Sixteen variants of a minibinder for an MmeI-like N-terminal domain

The target is a bacterial MmeI-like N-terminal domain-containing protein, and the binder is a minibinder of 94 residues.

Target sequence: MALSWNEIRDRALTFSKEWADTSNEGADAKPFLVEFFNVFGVSRKKMASFEHRVKKLDAHDGYIDLLWKGNILIEMKSRGKSLDKAFTQAKDYLHGLKQHELPKYILVSDFETFRLHDLEEDSIVEFKLSELVQNVQHFASLLGYQKKVY

Starting binder sequence: MKKTKKEKERDKEARQLFRMIILFAPPSNKEKTKKELKRIFKSPQFKDKDFRKLLFKLGDYQMALSSGKLSKKEEKEVEKKARKVEREIRKSLK

The predicted pose of the binder on its target:
């Protein structure tokens, strides 16, 4: 079910206020991402179909927080940690995927800063959690749920 | 006006190829490679499934080379295959 843009912006504002003080990658990442996708009307049932806390290939010390194959890979870090290193780690995971499983986007975030890598345009958009309302458009076409009637 | 099934498939493959090839391309070549791919996607040759298979084969070689899992011997062999496929692609476009 697709939400109106007004509803998405309203949810984004509420979400950004609720999560303003979040800094713990491990403790907060799952509920953070569940509520983040809820901004765009992605149901908890649909969220369950994604891969969560995916173990990195050839790594013993980390997880990719969320993988929606063919769409988006998300890695969360504690506030203040390097988003450049997060992107490099996320990219290394992609070597284990099949051609059609490569995501369109890689999102890295420390709960305050969102850095969205658009792999189809080879471009980057970066914004703060407090600016999510102004940046929701970057995610809507990615998620695609408003286009289908079940 | 609605795209046909074949046009949708080609668009999807173009986006897949772009991601595969650009994400794993050497940084020094990235902008040149992007321009070439965009030209290729608009070419009449891109309508040919066999031509698109060559492009995907090149993408597979690029992913393998970037993986860090190949021996030096395997790297040289994959690089050789990648160059051969690249030449075949360039020949087809002329």
């Amino acid at each position: 079910m697709a939400l109106s843009w007004n509803e998405i912006r309203d949810r984004a504002l509420t979400f950004s206020k609720e999560w303003a003080d979040t800094s713990n990658e491990g403790a907060d990442a799952k509920p953070f991402l569940v509520e983040f996708f809820n901004v765009f009307g992605v149901s908890r049932k649909k969220m369950a179909s994604f891969e969560h806390r995916v173990k990195k290939l050839d790594a013993h010390d980390g997880y990719i927080d969320l993988l929606w194959k063919g769409n988006i890979l998300i890695e969360m870090k504690s506030r203040g940690k390097s988003l450049d290193k997060a992107f490099t780690q996320a990219k290394d995971y992609l070597h284990g995927l099949k051609q059609h499983e490569l995501p369109k986007y890689i999102l890295v975030s420390d709960f305050e800063t969102f850095r969205l890598h658009d792999l189809e345009e080879d471009s980057i958009v970066e914004f703060k959690l407090s600016e999510l309302v102004q940046n929701v458009q970057h995610f809507a076409s990615l998620l695609g749920y408003q286009k289908k009637v079940y | 006006m609605k795209k046909t099934k074949k046009e949708k498939e080609r668009d999807k493959e173009a986006r897949q190829l772009f991601r595969m090839i650009i994400l794993f391309a050497p940084p020094s070549n990235k902008e040149k490679t992007k321009k070439e791919l965009k030209r290729i996607f608009k070419s009449p040759q891109f309508k040919d499934k066999d031509f698109r298979k060559l492009l995907f084969k090149l993408g597979d070689y690029q992913m393998a080379l970037s993986s860090g899992k190949l021996s030096k011997k395997e790297e040289k062999e994959v690089e050789k295959k990648a160059r051969k496929v690249e030449r075949e692609i360039r020949k087809s476009l002329k």

Every structure and every outcome below is computed, not measured: these are a structural model's predictions, likely to hold but not yet verified.

The first variant carries two mutations, M20Y in the binder's first helix and M63Y in its third. Its predicted binding is weaker than that of the parent, which here is the starting design. In the parent, binder Met20 lies against target Gln99 and Leu102, and binder Met63 also touches Leu102. Tyr20 keeps both of its neighbors. Tyr63 moves to target Leu94 and His95, and its side chain hydrogen-bonds to the backbone of Leu94, His95, Gly96 and Leu97. Elsewhere, binder Asp60 loses its hydrogen bond to target Gln99, and binder Arg15 and Phe18 lose contacts with Glu120 and Glu121. Two larger side chains may disturb their surroundings, so that new hydrogen bonds do not make up for the losses. The parent stays as it was.

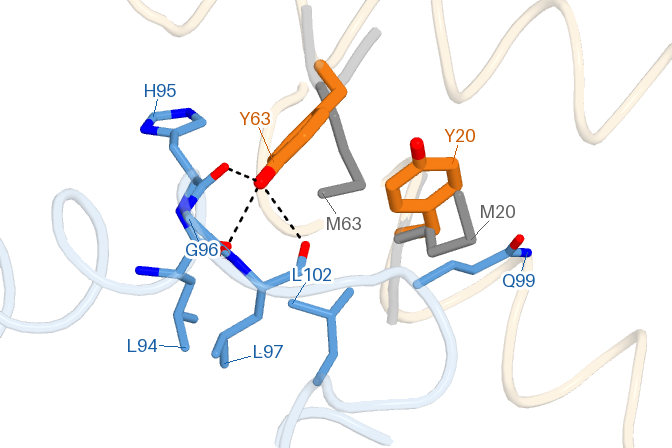
M20Y and M63Y near target Leu94, His95, Gly96, Leu97, Gln99 and Leu102; the old side chains are gray, the new ones orange and the target's residues blue. In every panel, a dashed line is a polar contact in that particular model; the text goes by what most predictions agree on, which may be fewer bonds.

The next variant combines R15M, in the first helix, with S67E, in the third. Its predicted binding is also weaker. Binder Arg15 forms a salt bridge with target Glu120. Met15 still rests against Glu120, but it has no charge to pair with the acid. Binder Ser67 touches target His95, and Glu67 continues to do so. The lost charge pair is a reasonable suspect, though the two mutations arrive together and neither can be blamed alone. The parent is again unchanged.

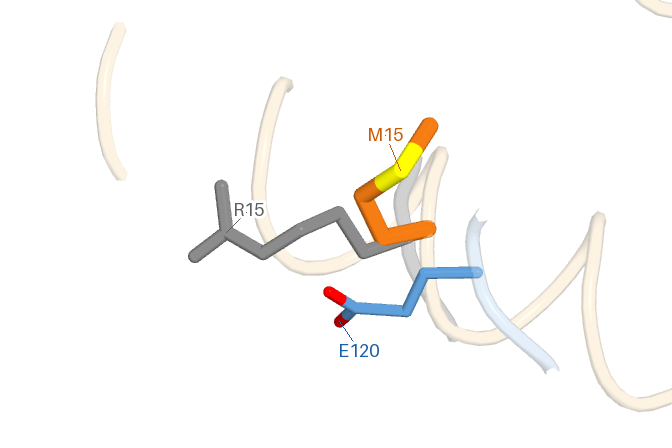
R15M beside target Glu120.

Position 15 changes again in a variant with R15N and, in the second helix, K38N. This time predicted binding is stronger. Binder Asn15 gives up the salt bridge to target Glu120 and makes only light contact with Glu120, Gln146, Lys148 and Tyr150. Binder Lys38 has no lasting contact with the target, while Asn38 lies at the edge of Lys148 and Tyr150. Binder Ala14 and Phe41 now both rest against target Tyr150, and Leu23 reaches Phe87, although binder Arg19 loses its own salt bridge to Glu120. Replacing two positive side chains near target Lys148 may ease repulsion there, but the pair is not separated. The salt bridge from position 15 is evidently not essential to the prediction. Both mutations are carried forward in the new parent.

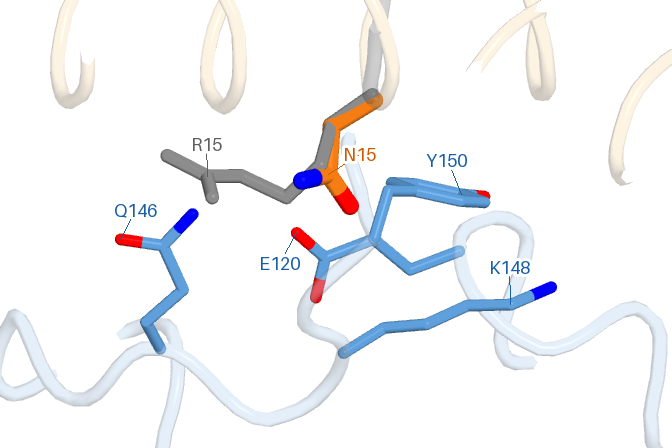
R15N near target Glu120, Gln146, Lys148 and Tyr150.

Three mutations come next: M20T and I22V in the first helix, and M63Q in the third. Predicted binding is stronger again. Binder Thr20 stays against target Gln99 and Leu102, as Met20 did, and adds a hydrogen bond to Gln99. Val22 keeps the contact that Ile22 made with target Asp122. In this parent Met63 sits against target His95; Gln63 stays there, and its side chain also hydrogen-bonds to the backbone of Leu94, His95 and Leu97. Polar side chains that can hydrogen-bond seem to suit these two spots better than methionine, though the gain belongs to the three mutations as a set. All three pass into the new parent.

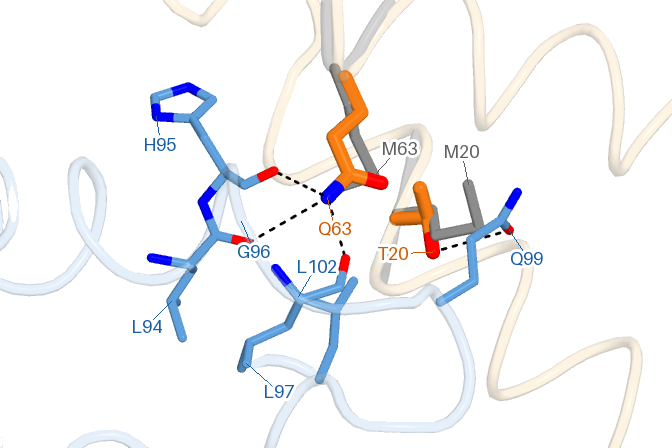
M20T and M63Q near target Leu94, His95, Gly96, Leu97, Gln99 and Leu102.

F24I, in the first helix, is now combined with D60H and Q63H, both in the third. Predicted binding is far weaker, and the model no longer settles on a reliable placement for the binder. In the parent, binder Phe24 lies against target Lys91, Leu94 and His95, Asp60 hydrogen-bonds to Gln99, and Gln63 holds the backbone of Leu94, His95 and Leu97. With no trustworthy pose, the new contacts of Ile24, His60 and His63 cannot be read. All three mutations alter residues that touch the target, and any of them could contribute. The parent is kept.

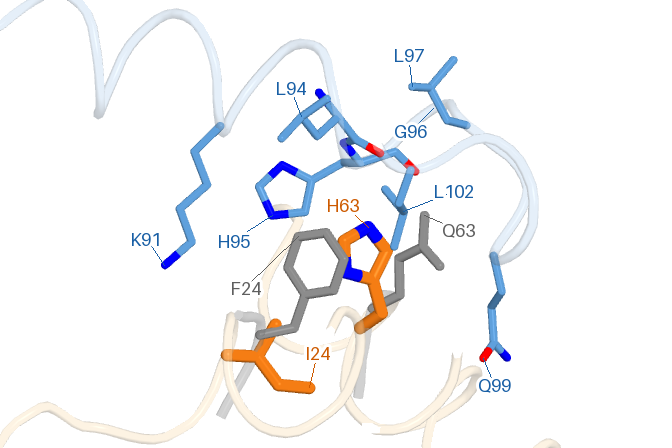
F24I and Q63H, with the variant laid onto the earlier design's pose, near target Lys91, Leu94, His95, Gly96, Leu97, Gln99 and Leu102.

A single mutation, F24L, gives a cleaner view of that first-helix position. Predicted binding is far weaker. Where the binder's Phe24 covers target Lys91, Leu94 and His95, Leu24 only grazes His95. The damage spreads: the backbone of binder Leu23 loses its hydrogen bond to target Lys91, and the backbone of binder Ser66 loses one to His95. A regained salt bridge between binder Arg19 and target Glu120 does not compensate. Leucine is greasy too, so the likely shortfall is the size and flat aromatic face of phenylalanine. Phe24 remains in the parent.

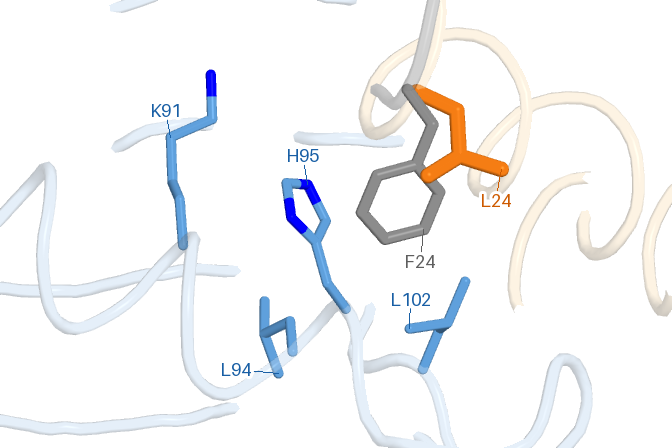
F24L near target Lys91, Leu94, His95 and Leu102.

N15K, in the first helix, and S66D, in the third, are made together. Predicted binding is about the same as the parent's. Binder Lys15 forms a salt bridge with target Glu120, where Asn15 had only light contacts. Asp66 keeps the hydrogen bonds that Ser66 makes to target His95, through both backbone and side chain, and adds a salt bridge to Lys91. Against these gains, binder Ala14 and Phe41 lose their contact with target Tyr150. The new charge pairs may simply be offset by that loss. The parent does not change.

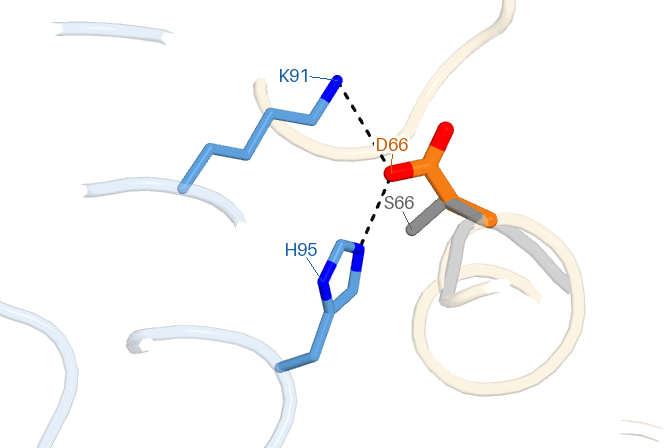
S66D near target Lys91 and His95.

K69E lies in a loop of the binder and reverses a charge. It makes no clear difference to predicted binding. Neither Lys69 nor Glu69 has a lasting contact with the target, which fits the flat result: a side chain away from the interface has little to gain or lose there. Lys69 stays in the parent.

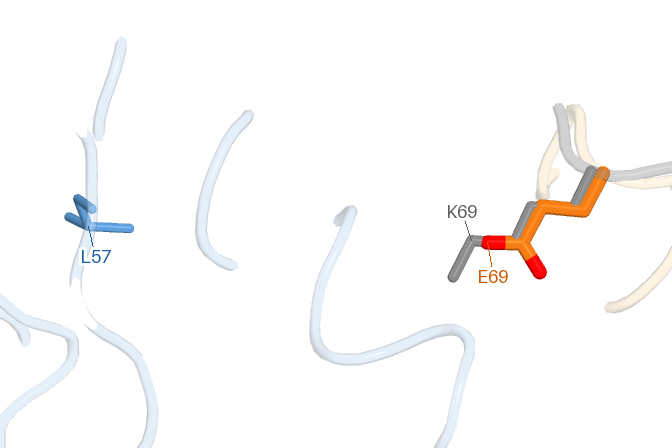
K69E, with target Leu57 drawn.

The following variant has Q16L and F24H in the first helix and Q63E in the third. Predicted binding is far weaker, and once more no dependable pose emerges. In the parent, binder Gln16 touches target His100, Phe24 covers Lys91, Leu94 and His95, and Gln63 hydrogen-bonds to the backbone of Leu94, His95 and Leu97. What Leu16, His24 and Glu63 would do instead cannot be said. Histidine is aromatic but smaller and more polar than phenylalanine, which may suit this greasy site poorly; still, the three mutations are not separated. The parent holds.

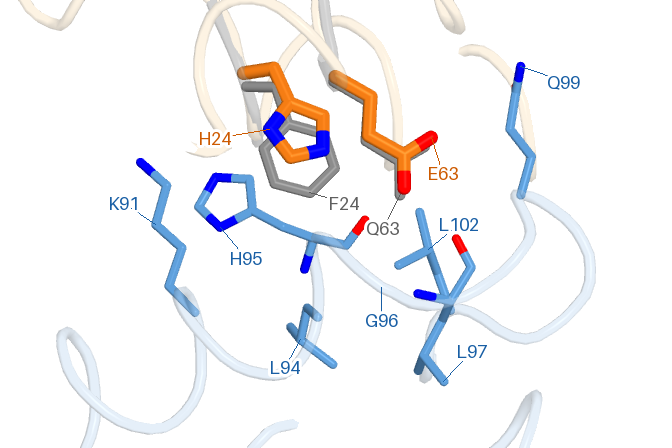
F24H and Q63E, with the variant laid onto the earlier design's pose, near target Lys91, Leu94, His95, Gly96, Leu97, Gln99 and Leu102.

F24A, on its own, removes nearly all of the side chain at position 24. Predicted binding is far weaker. Binder Ala24 has no lasting contact with the target, whereas Phe24 reaches Lys91, Leu94 and His95. The neighboring Leu23 again loses its backbone hydrogen bond to target Lys91, along with its contact with Leu119. As with leucine, the simplest inference is that too little side chain is left to fill the place of the ring. Phe24 is retained.

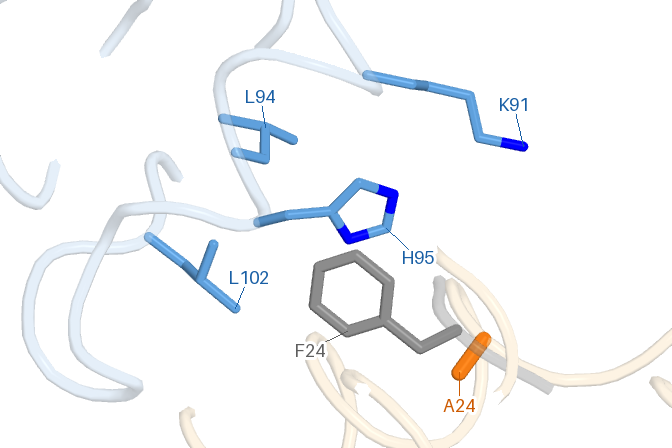
F24A near target Lys91, Leu94, His95 and Leu102.

F18L, in the first helix, is joined by G59L and S67E in the third. Predicted binding is far weaker. Binder Phe18 lies along the target's acidic stretch, Glu120, Glu121 and Asp122; Leu18 makes only slight contact with Leu119 and Glu120. Leu59 touches target Gln99 as faintly as Gly59 did, and Glu67 keeps Ser67's contact with His95. Binder Thr20 also loses its contacts with Gln99 and Leu102. The smaller side chain at position 18 probably gives up useful surface, but the other two mutations may share the blame. None is carried forward.

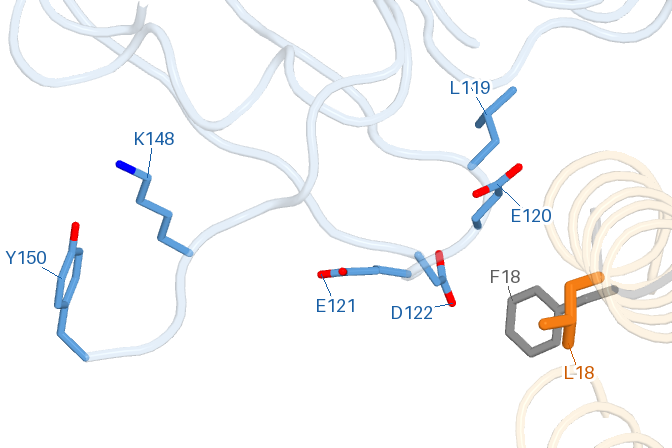
F18L near target Leu119, Glu120, Glu121, Asp122, Lys148 and Tyr150.

D11H and R19N, both in the first helix, are combined with S66Y in the third. Predicted binding is far weaker, with no reliable pose. In the parent, binder Asp11 lightly touches target Gln146 and Tyr150. The side chain of Arg19 hydrogen-bonds to the backbone of Leu102 and Pro103 and lies against Lys104, Leu119 and Glu120. Ser66 hydrogen-bonds to His95. Asparagine is shorter than arginine and uncharged, so it may fail to span the same ground, but this variant cannot show which mutation matters most. The parent is unchanged.

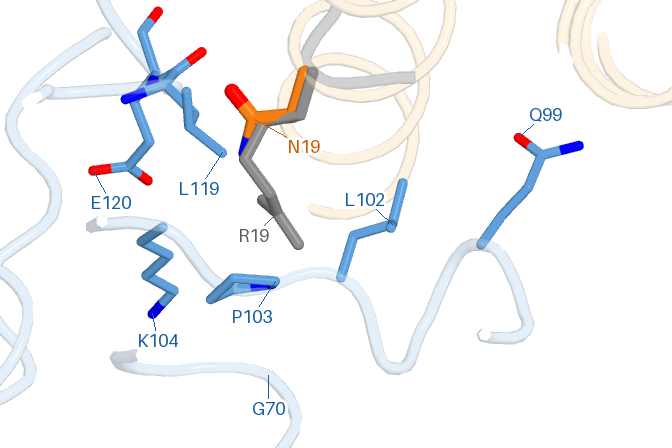
R19N, with the variant laid onto the earlier design's pose, near target Gly70, Gln99, Leu102, Pro103, Lys104, Leu119 and Glu120.

Q63W, in the third helix, stands alone. Predicted binding is far weaker. Binder Trp63 touches target His95, Leu97 and Leu102, more residues than Gln63 does, but it keeps only the hydrogen bond to the backbone of Leu97 and loses those to Leu94 and His95. Nearby, binder Phe24 loses target Leu94, Phe56 loses Gln99, and Ser67 loses His95. The bulky ring probably crowds its neighbors, costing more than its own contacts bring. Gln63 stays.

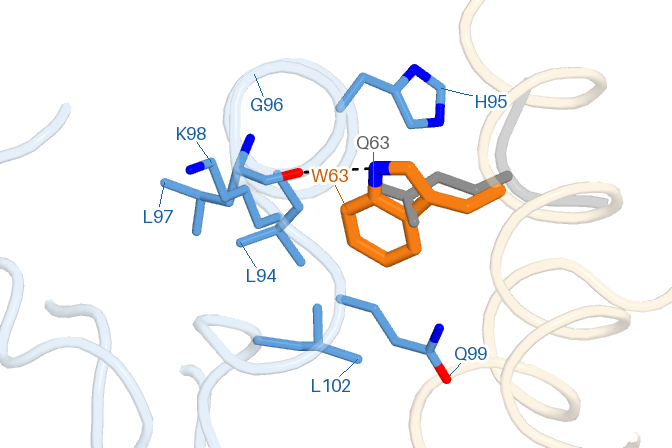
Q63W near target Leu94, His95, Gly96, Leu97, Lys98, Gln99 and Leu102.

K34L, in the second helix, replaces a charged side chain with a greasy one. Predicted binding is stronger. Binder Lys34 forms a salt bridge with target Asp122; Leu34 loses it but remains against the same residue. Binder Asn15 gains a hydrogen bond to target Glu120, and Val22 gains contact with Leu119, while a few contacts of Thr20, Leu23 and Phe24 fall away. Binder Lys30, one turn earlier, still pairs with Asp122, so a second lysine may add little. K34L joins the parent.

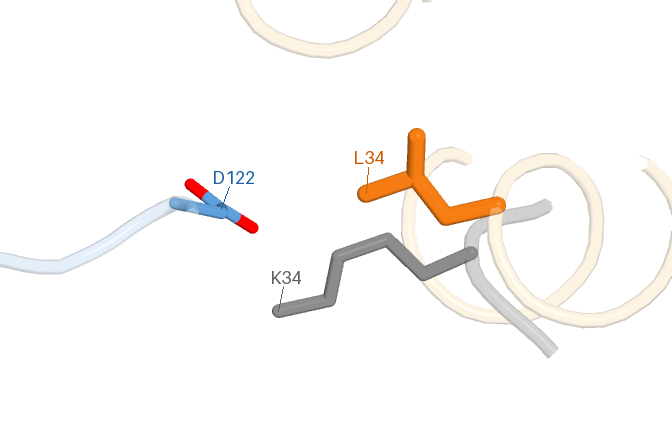
K34L beside target Asp122.

L23F, in the first helix, enlarges a side chain in the middle of the interface. Predicted binding is far weaker. Binder Leu23 sits among target Phe87, Leu94, Leu102 and Leu119. Phe23 keeps the last three, adds Lys91 and Ile106, and loses Phe87; the backbone hydrogen bond to Lys91 survives. Binder Leu34 also loses its contact with Asp122. The listed contacts alone do not account for so large a drop, though a ring too big for the space is a fair guess. Leu23 is kept.

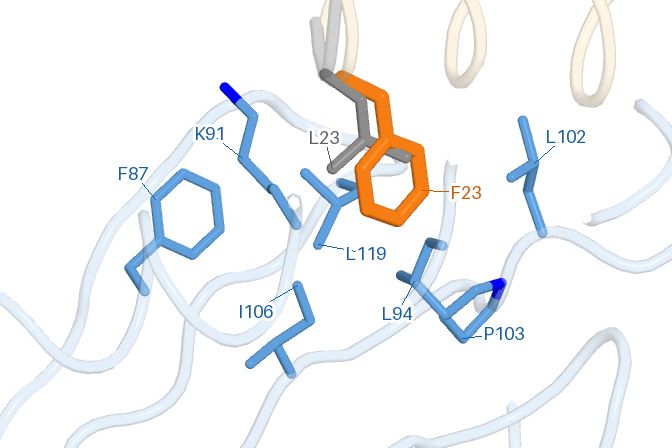
L23F near target Phe87, Lys91, Leu94, Leu102, Pro103, Ile106 and Leu119.

K3R lies in the loop at the start of the binder and preserves the positive charge. Predicted binding is essentially unchanged. Lys3 only brushes target Gln146, while Arg3 hydrogen-bonds to it and reaches Val149. These additions bring no clear benefit, perhaps because they sit at the margin of the interface. The parent keeps Lys3.

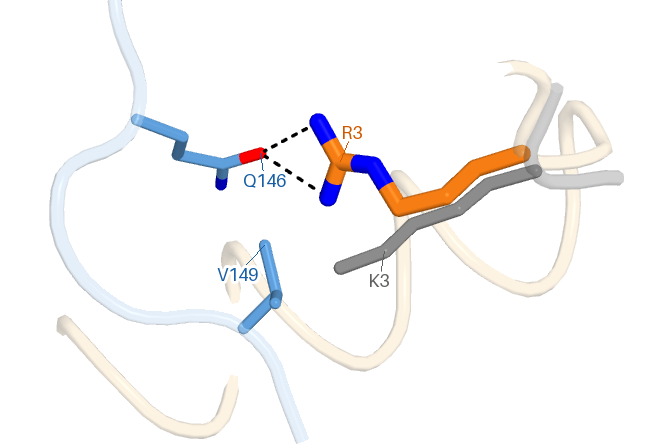
K3R near target Gln146 and Val149.

The best design overall is therefore the K34L variant, which carries R15N, M20T, I22V, K34L, K38N and M63Q. Its predicted binding is much stronger than the starting design's, and its modelled interface is confident.

Final binder sequence: MKKTKKEKERDKEANQLFRTIVLFAPPSNKEKTLKELNRIFKSPQFKDKDFRKLLFKLGDYQQALSSGKLSKKEEKEVEKKARKVEREIRKSLK

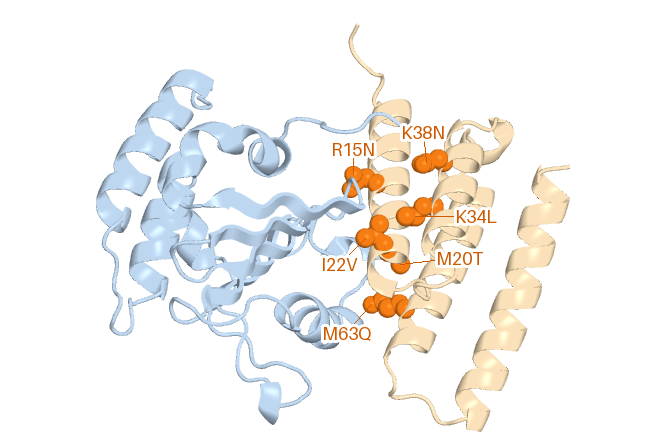
The whole final complex, with the target pale blue, the binder pale orange and the side chains that differ from the start shown as orange spheres.

For this target, the predictions favor a binder whose first helix presents a precise greasy core. Position 24 wants phenylalanine, set against target Leu94 and His95: leucine and alanine each fail alone, and isoleucine and histidine fail in combinations. Position 23 wants leucine, since phenylalanine alone is much worse. Position 18 appears to want phenylalanine beside Glu120 and Glu121, though leucine was seen there only with other mutations.

Around that core, the predictions favor polar groups that fit. Glutamine at position 63 suits the exposed backbone of Leu94, His95 and Leu97; tryptophan alone is far worse, and tyrosine, histidine and glutamate appear only in weaker combinations. Threonine at position 20 can bond to Gln99, but its benefit is not isolated. Arg19, which reaches the backbone of Leu102 and Pro103, looks worth keeping, with the same doubt.

Near the acidic stretch, more charge is not automatically better. Lys30 pairs with Asp122, while position 34 does better with leucine than lysine. At position 15 asparagine serves well in the best design, and lysine, tested with S66D, brings no clear gain. Positions 3 and 69 matter little for the single changes seen. Above all, the predictions advise against shrinking Phe24, or forcing large rings into positions 23 and 63, even when a new side chain appears to gain contacts of its own.